# Designing a minibinder against a Rop-like protein

The target is a Rop-like protein from Maribacter orientalis.

Target sequence: MKENLMENSKTQKERVNKILLIGQNIELTLKSILNLKPDLINSQQYEMASELHIVELKIKEAQIKLKKYVKKNTADNNVYKT

Starting binder: DKEDEIREIFELNDEFLELVEELSKNGGSGDPELIKFVGRILQIVIEVGGVIKEFKDDDDDFDDDLEDFIIVVFDLLEFIPKFIKKKAK

Predicted structure:
């Protein structure tokens, strides 16, 4: 009952931190696609390269939504670059 | 409502594990780099599922941007079979 603003603030920071770690994994995945897509094209796997491109676009969309959430839920907007 | 979609994804955990197991068996039939990429997607999905559980355990509503993020991430699961299936071998 007395766990007020301090407990609530700590919980939100822990959530945002876990979400930022997921964002790091998303960036690593996007970098992996940068290497993988040319490899598929060079091996003439064009249909799979096209599907990978679609996945890349979806991951970028997810990244945009995540950045909006983090910015909205962070007291320090300067930590997150637009 | 997007909450129903998220709940349905959680109930597919057994199918998710079967996908991981099939990936392990069929890795030799596909490009190893594609298999690693699929593994990264699955890891992200698992991590997002953990976040969803934390929000539900705290009885908190999802932010609209977070809901959209979760849905897009889980949509990636439909593409996984396209990277691990074989055709002519």
């Amino acid at each position: 009952m007395k766990e007020n603003l301090m407990e609530n603030s700590k919980t939100q920071k822990e959530r945002v931190n876990k979400i930022l770690l997921i964002g790091q994994n998303i960036e690593l995945t996007l970098k992996s696609i940068l290497n993988l897509k040319p490899d598929l094209i060079n091996s003439q796997q064009y249909e799979m390269a096209s599907e990978l491109h679609i996945v890349e676009l979806k991951i970028k969309e997810a990244q945009i939504k995540l950045k909006k959430y983090v910015k909205k839920n962070t007291a320090d907007n300067n930590v997150y670059k637009t | 409502d997007k909450e129903d979609e998220i709940r349905e994804i959680f109930e597919l955990n057994d199918e998710f594990l079967e996908l991981v197991e099939e990936l392990s068996k069929n890795g030799g039939s596909g490009d190893p780099e594609l298999i690693k990429f699929v593994g990264r997607i699955l890891q992200i999905v698992i991590e997002v599922g953990g976040v969803i559980k934390e929000f539900k355990d705290d009885d908190d509503d999802f932010d609209d941007d977070l809901e959209d993020f979760i849905i897009v991430v889980f949509d990636l699961l439909e593409f996984i079979p396209k990277f691990i299936k074989k055709k002519a071998k």

Every structure and effect here comes from comparing computed models, and none has been measured.

## Round 1

We swap F55T, L76F and K87G in the binder. F55 in helix 2 touches target R15, L76 in helix 3 meets target K58 and I59, and loop residue K87 has no stable partner. Does this variant retain less affinity than the baseline, our best design so far?

Result: No, predicted affinity is similar, so the starting design stays. T55 hydrogen-bonds to target R15 and F76 also reaches target A62, with no net benefit.

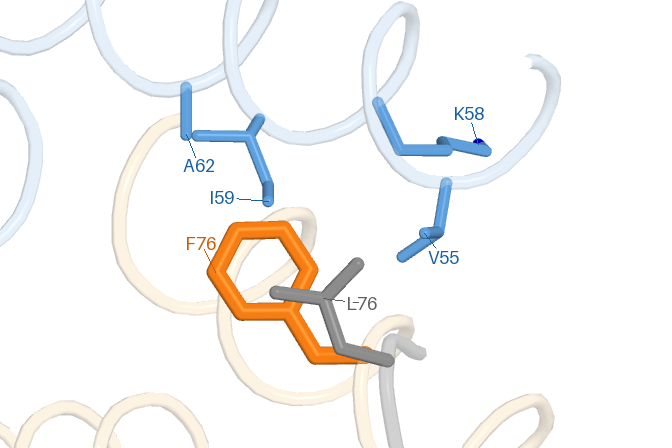
L76F near target V55, K58, I59 and A62, with the old side chain gray, the new one orange and target residues blue. Only one of the repeated predictions is pictured each time, with dashes for its possible hydrogen bonds; the discussion ignores those that don't recur across predictions.

## Round 2

Next come E47Q and K82Y. E47 in helix 2 touches target I22 and hydrogen-bonds to N25; K82 in helix 3 forms a salt bridge with target E51. Do the swaps affect binding?

Result: They don't appear to in the model. Q47 keeps both contacts without a charge. Y82 still touches target E51, and the lost bridge seems dispensable.

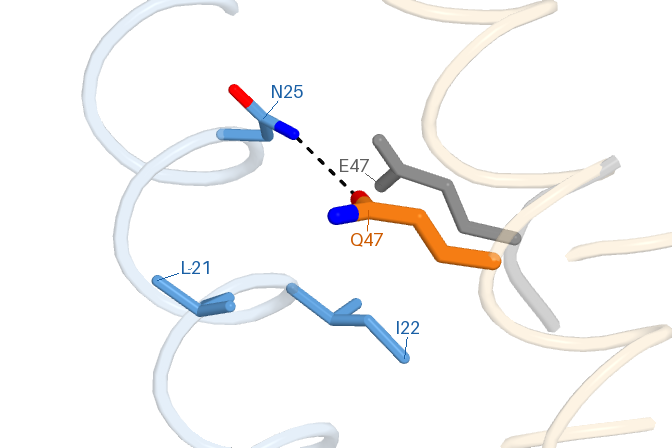
E47Q beside target L21, I22 and N25.

## Round 3

Consider E33W, E47S and L66E. E33 in helix 2 rests on target L36, E47 bonds to target N25, and L66 in helix 3 lies against target Y69. Worth making?

Result: Probably not; predicted binding falls sharply. W33 still touches target L36, S47 loses its hydrogen bond, and E66 gains one to target Y69. Binder L34 also leaves target L36 and M48. Weakened hydrophobic packing may be responsible, but no swap is isolated.

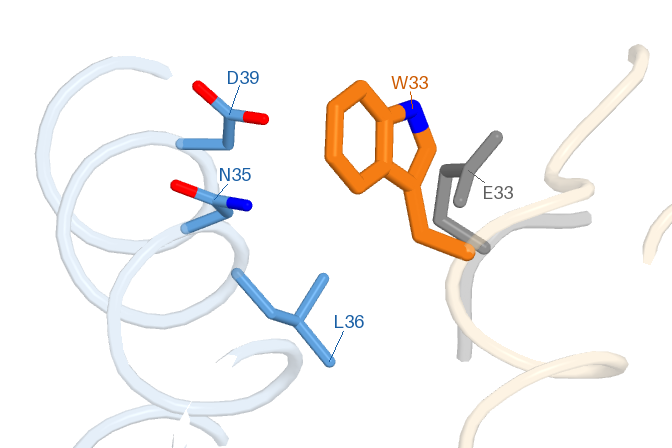
E33W near target N35, L36 and D39.

## Round 4

Now take E47D, L66F and L76I, whose old residues meet target I22 and N25, Y69, and K58 and I59, respectively. If these were the only differences, would binding remain the same?

Result: Yes, roughly, by prediction. Shorter D47 loses the bond to target N25, F66 adds target I19 and L66, and I76 keeps its partners. Both helix 3 swaps stay hydrophobic, which may explain the tolerance.

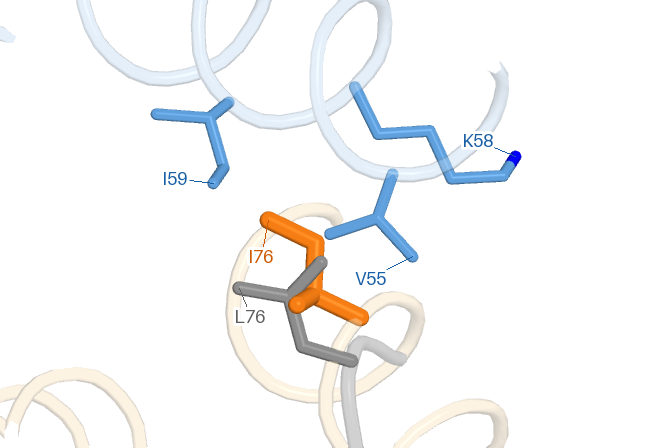
L76I beside target V55, K58 and I59.

## Round 5

The swaps are F55Y, F79Y and F83V. F55 touches target R15. In helix 3, F79 covers target I54, V55 and K58, and F83 meets target M48, E51, L52 and V55. Is recognition compromised?

Result: No, predicted recognition improves, and this becomes the baseline. Y55 stays on target R15, while V83 touches only target E51. Y79 keeps its packing and hydrogen-bonds to that glutamate. The added hydroxyl plausibly helps, though the three swaps share the credit.

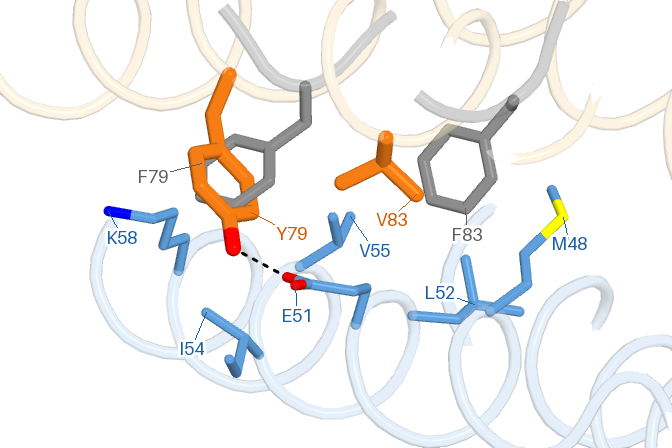
F79Y and F83V facing target M48, E51, L52, I54, V55 and K58.

## Round 6

Try D65E and F69I in helix 3. D65 touches target K68 and Y69 and pairs with K72; F69 nestles among target I22, I26, A62, K65 and L66. Does the variant retain less affinity?

Result: Yes, it is predicted to. E65 loses the salt bridge, and I69 reaches only target K65 and L66. Either loss could contribute.

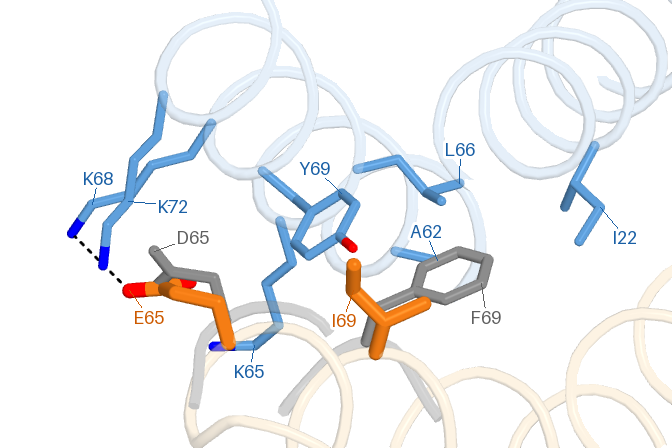
D65E and F69I among target I22, A62, K65, L66, K68, Y69 and K72.

## Round 7

Pair F69I with D68N, replacing that same ring and a helix 3 aspartate touching target K65. Is binding affected?

Result: It seems so: modelled binding weakens greatly. N68 has no lasting partner, and I69 loses target I22, I26 and A62 while gaining Y69. Removing a charge beside the lysine may compound the poorer packing.

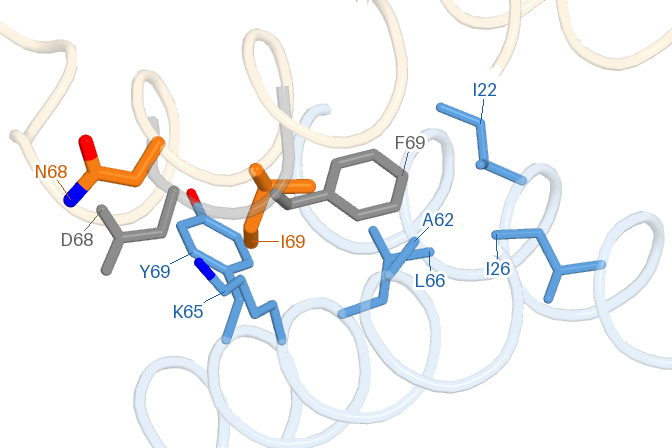
D68N and F69I near target I22, I26, A62, K65, L66 and Y69.

## Round 8

What about R40G and D75N? R40 in helix 2 leans on target L28, and D75 in helix 3 forms a salt bridge with target K58. Worth it?

Result: Probably not; binding is predicted to fall. G40 only grazes target T29, and neutral N75 holds no steady contact. The lost charge pair is one plausible cause.

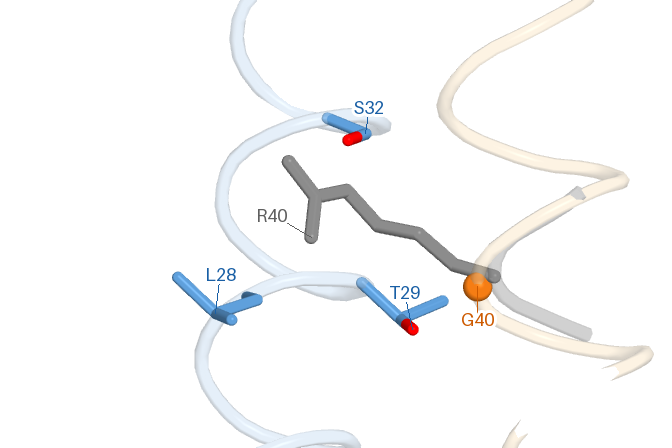
R40G near target L28, T29 and S32.

## Round 9

E33K and I41A both lie in helix 2, where E33 now touches target N35 and I41 brushes target T29. With only these differences, would binding stay the same?

Result: No, it is predicted to increase, and we carry both forward in a new baseline. K33 forms a salt bridge with target D39, while A41 still just brushes target T29. Turning like charges into opposite ones probably helps, although the smaller alanine may too.

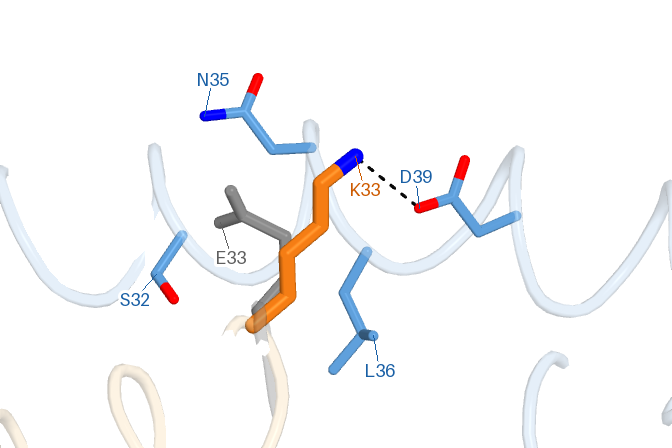
E33K beside target S32, N35, L36 and D39.

## Round 10

Take I44Q and D63L. I44 in helix 2 sits against target N25 and I26; loop residue D63 touches target Y69 and hydrogen-bonds to N73. Do they compromise recognition?

Result: Yes, severely, in the prediction. The binder cannot be placed reliably, so new contacts are unknown. A polar group facing target I26 may be costly, as may losing the loop's hydrogen bond.

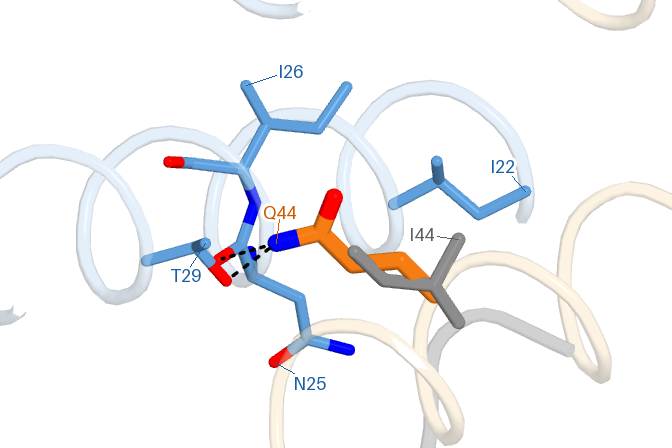
I44Q near target I22, N25, I26 and T29.

## Round 11

Next are D58K and L76A. D58 in helix 2 pairs with target R15, and L76 contacts target K58 and I59. Is less affinity retained?

Result: No, computed affinity is about level. Binder K58 trades the salt bridge for a hydrogen bond to target T11, perhaps compensating. A76 keeps both partners, suggesting bulk is unnecessary there.

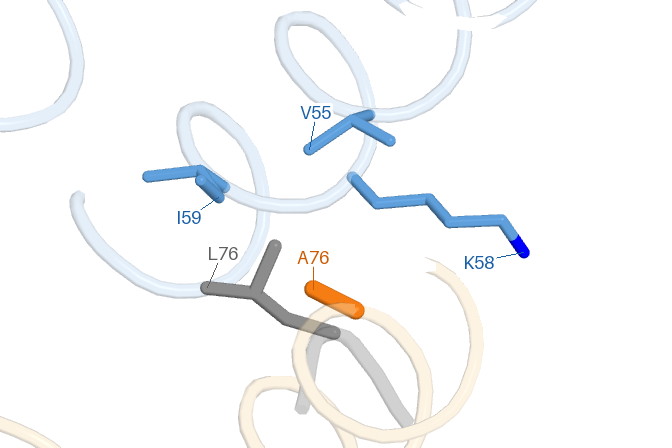
L76A facing target V55, K58 and I59.

## Round 12

Combine R40G, D68N and K87V. R40 touches target L28 and T29, D68 meets target K65, and K87 now hydrogen-bonds to target Q45 and touches M48. Does binding change?

Result: It doesn't appear to in the model. G40 and N68 make only glancing contact, and V87 keeps target M48. Since R40G and D68N are tolerated here, their earlier setbacks may reflect their companion swaps or the older baseline.

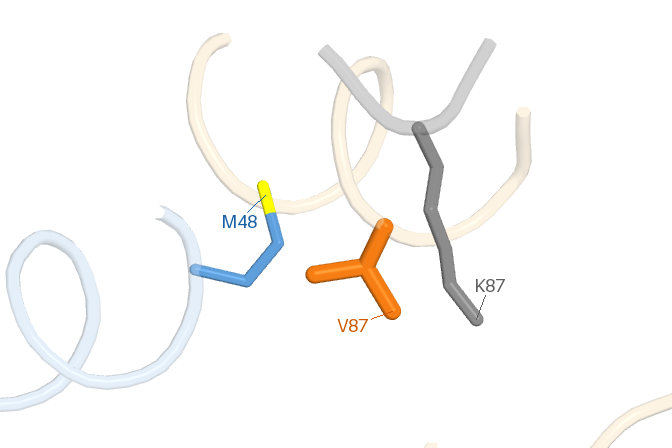
K87V beside target M48, with the old binder overlaid on the new pose.

## Round 13

Consider L34M, F37L and A41L in helix 2. L34 touches target M48, F37 spans target T29, I33, L52 and V55, and A41 skims target T29. Worthwhile?

Result: Probably not; a large drop in binding is predicted. M34 adds target L36 and L41 presses on target T29, but L37 reaches only target S32 and I33. Leucine may underfill the ring's site, or the larger residue at 41 may crowd it.

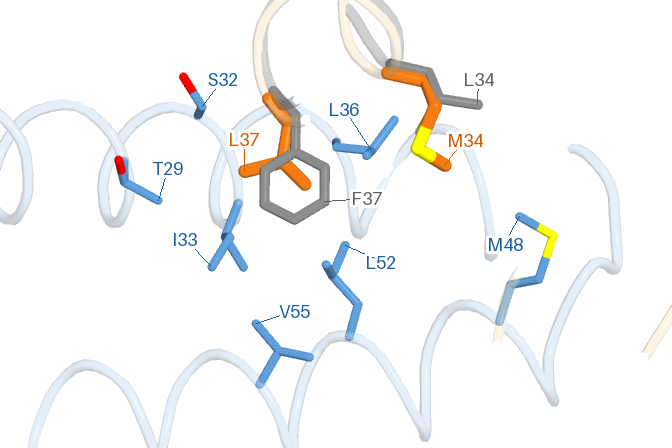
L34M and F37L among target T29, S32, I33, L36, M48, L52 and V55.

## Round 14

Now E47S, F69I and V72T. E47 touches target L21 and I22 and bonds to N25. F69 contacts target I19, I22, I26, A62, K65 and L66, while V72 in helix 3 meets target E61, A62 and K65. Would binding hold steady?

Result: Yes, it is expected to. S47 keeps its contacts, I69 again loses much of the ring's reach, and T72 adds a hydrogen bond to target K65. That bond, with new ones from the backbone of helix 2, may offset the loss.

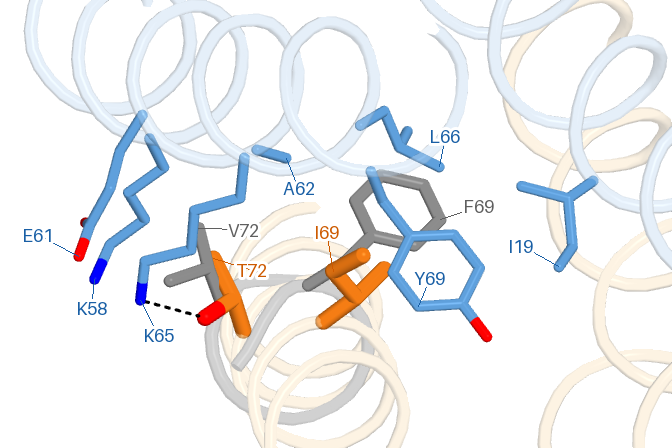
F69I and V72T near target I19, K58, E61, A62, K65, L66 and Y69.

## Round 15

Try E47S, G49A and D65E. E47 bonds to target N25, G49 in helix 2 has no regular partner, and D65 bridges to both target K68 and K72. Is recognition compromised?

Result: Yes, predicted recognition declines. S47 keeps only target I22, A49 gains no partner, and E65 bridges to target K72 alone. Both variants carrying D65E lose ground, hinting that the shorter acid fits better, though it is never tested alone.

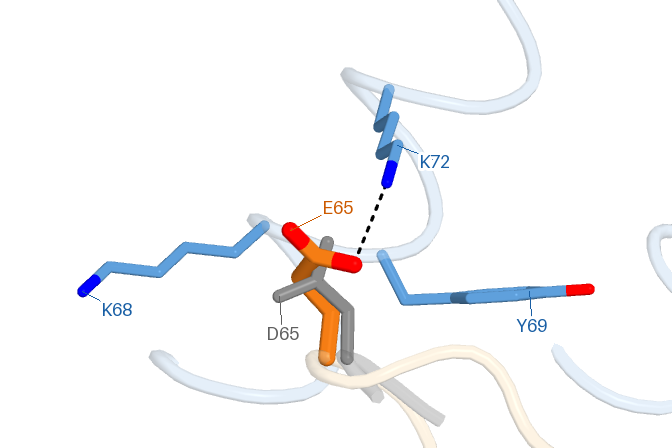
D65E beside target K68, Y69 and K72.

## Round 16

The swaps are I44S and V83Y. I44 lies against target N25 and I26, and V83 touches target E51. Does the variant retain less affinity?

Result: Yes, far less by prediction, and no trustworthy bound arrangement emerges. Position 83 has already accommodated a ring, so suspicion falls on 44, where both polar replacements accompany a collapse.

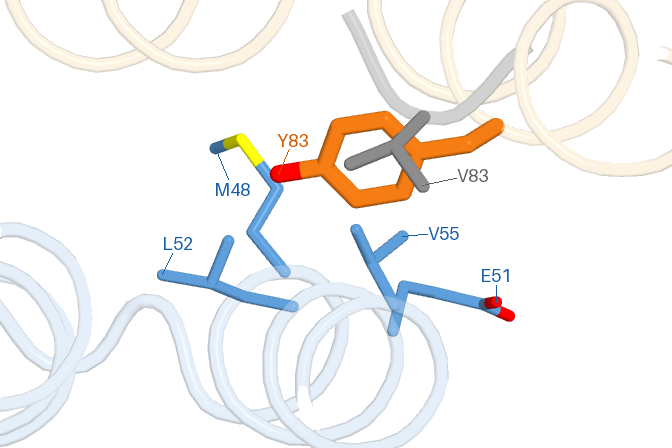
V83Y near target M48, E51, L52 and V55.

## What does this target want?

The best design is the round 9 baseline, carrying E33K, I41A, F55Y, F79Y and F83V. Its interface is modelled with confidence, and it is predicted to bind better than the start.

Final binder: DKEDEIREIFELNDEFLELVEELSKNGGSGDPKLIKFVGRALQIVIEVGGVIKEYKDDDDDFDDDLEDFIIVVFDLLEYIPKVIKKKAK

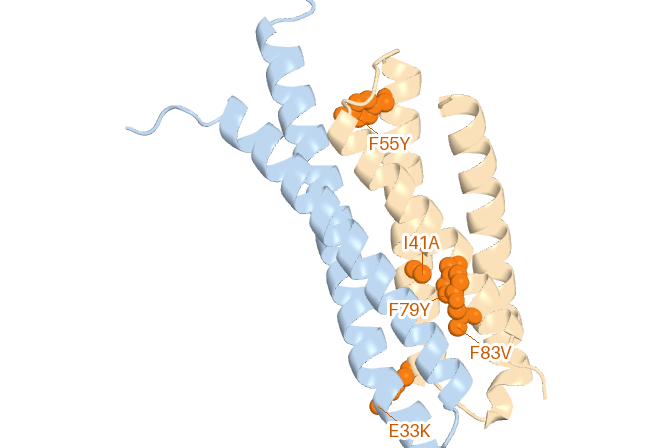
The final complex, target pale blue and binder pale orange, with side chains changed from the start as orange spheres.

The predictions favor a hydrophobic center: binder I44 against target I26, F37 against target I33, L52 and V55, and F69 against target I19, I22 and I26, although isoleucine at 69 is tolerated in one combination.

Around it, they favor complementary polar groups: binder K33 for target D39, Y79 for target E51, D65 for target K68 and K72, and D75 for target K58. Small side chains suffice at binder positions 41 and 83, and 47 and 76 accept several replacements.

They argue against polar residues at binder position 44 and, more tentatively, against shrinking F37, lengthening D65, neutralizing D75 or putting a charge at 66. Because every swap comes with companions, each preference remains an inference.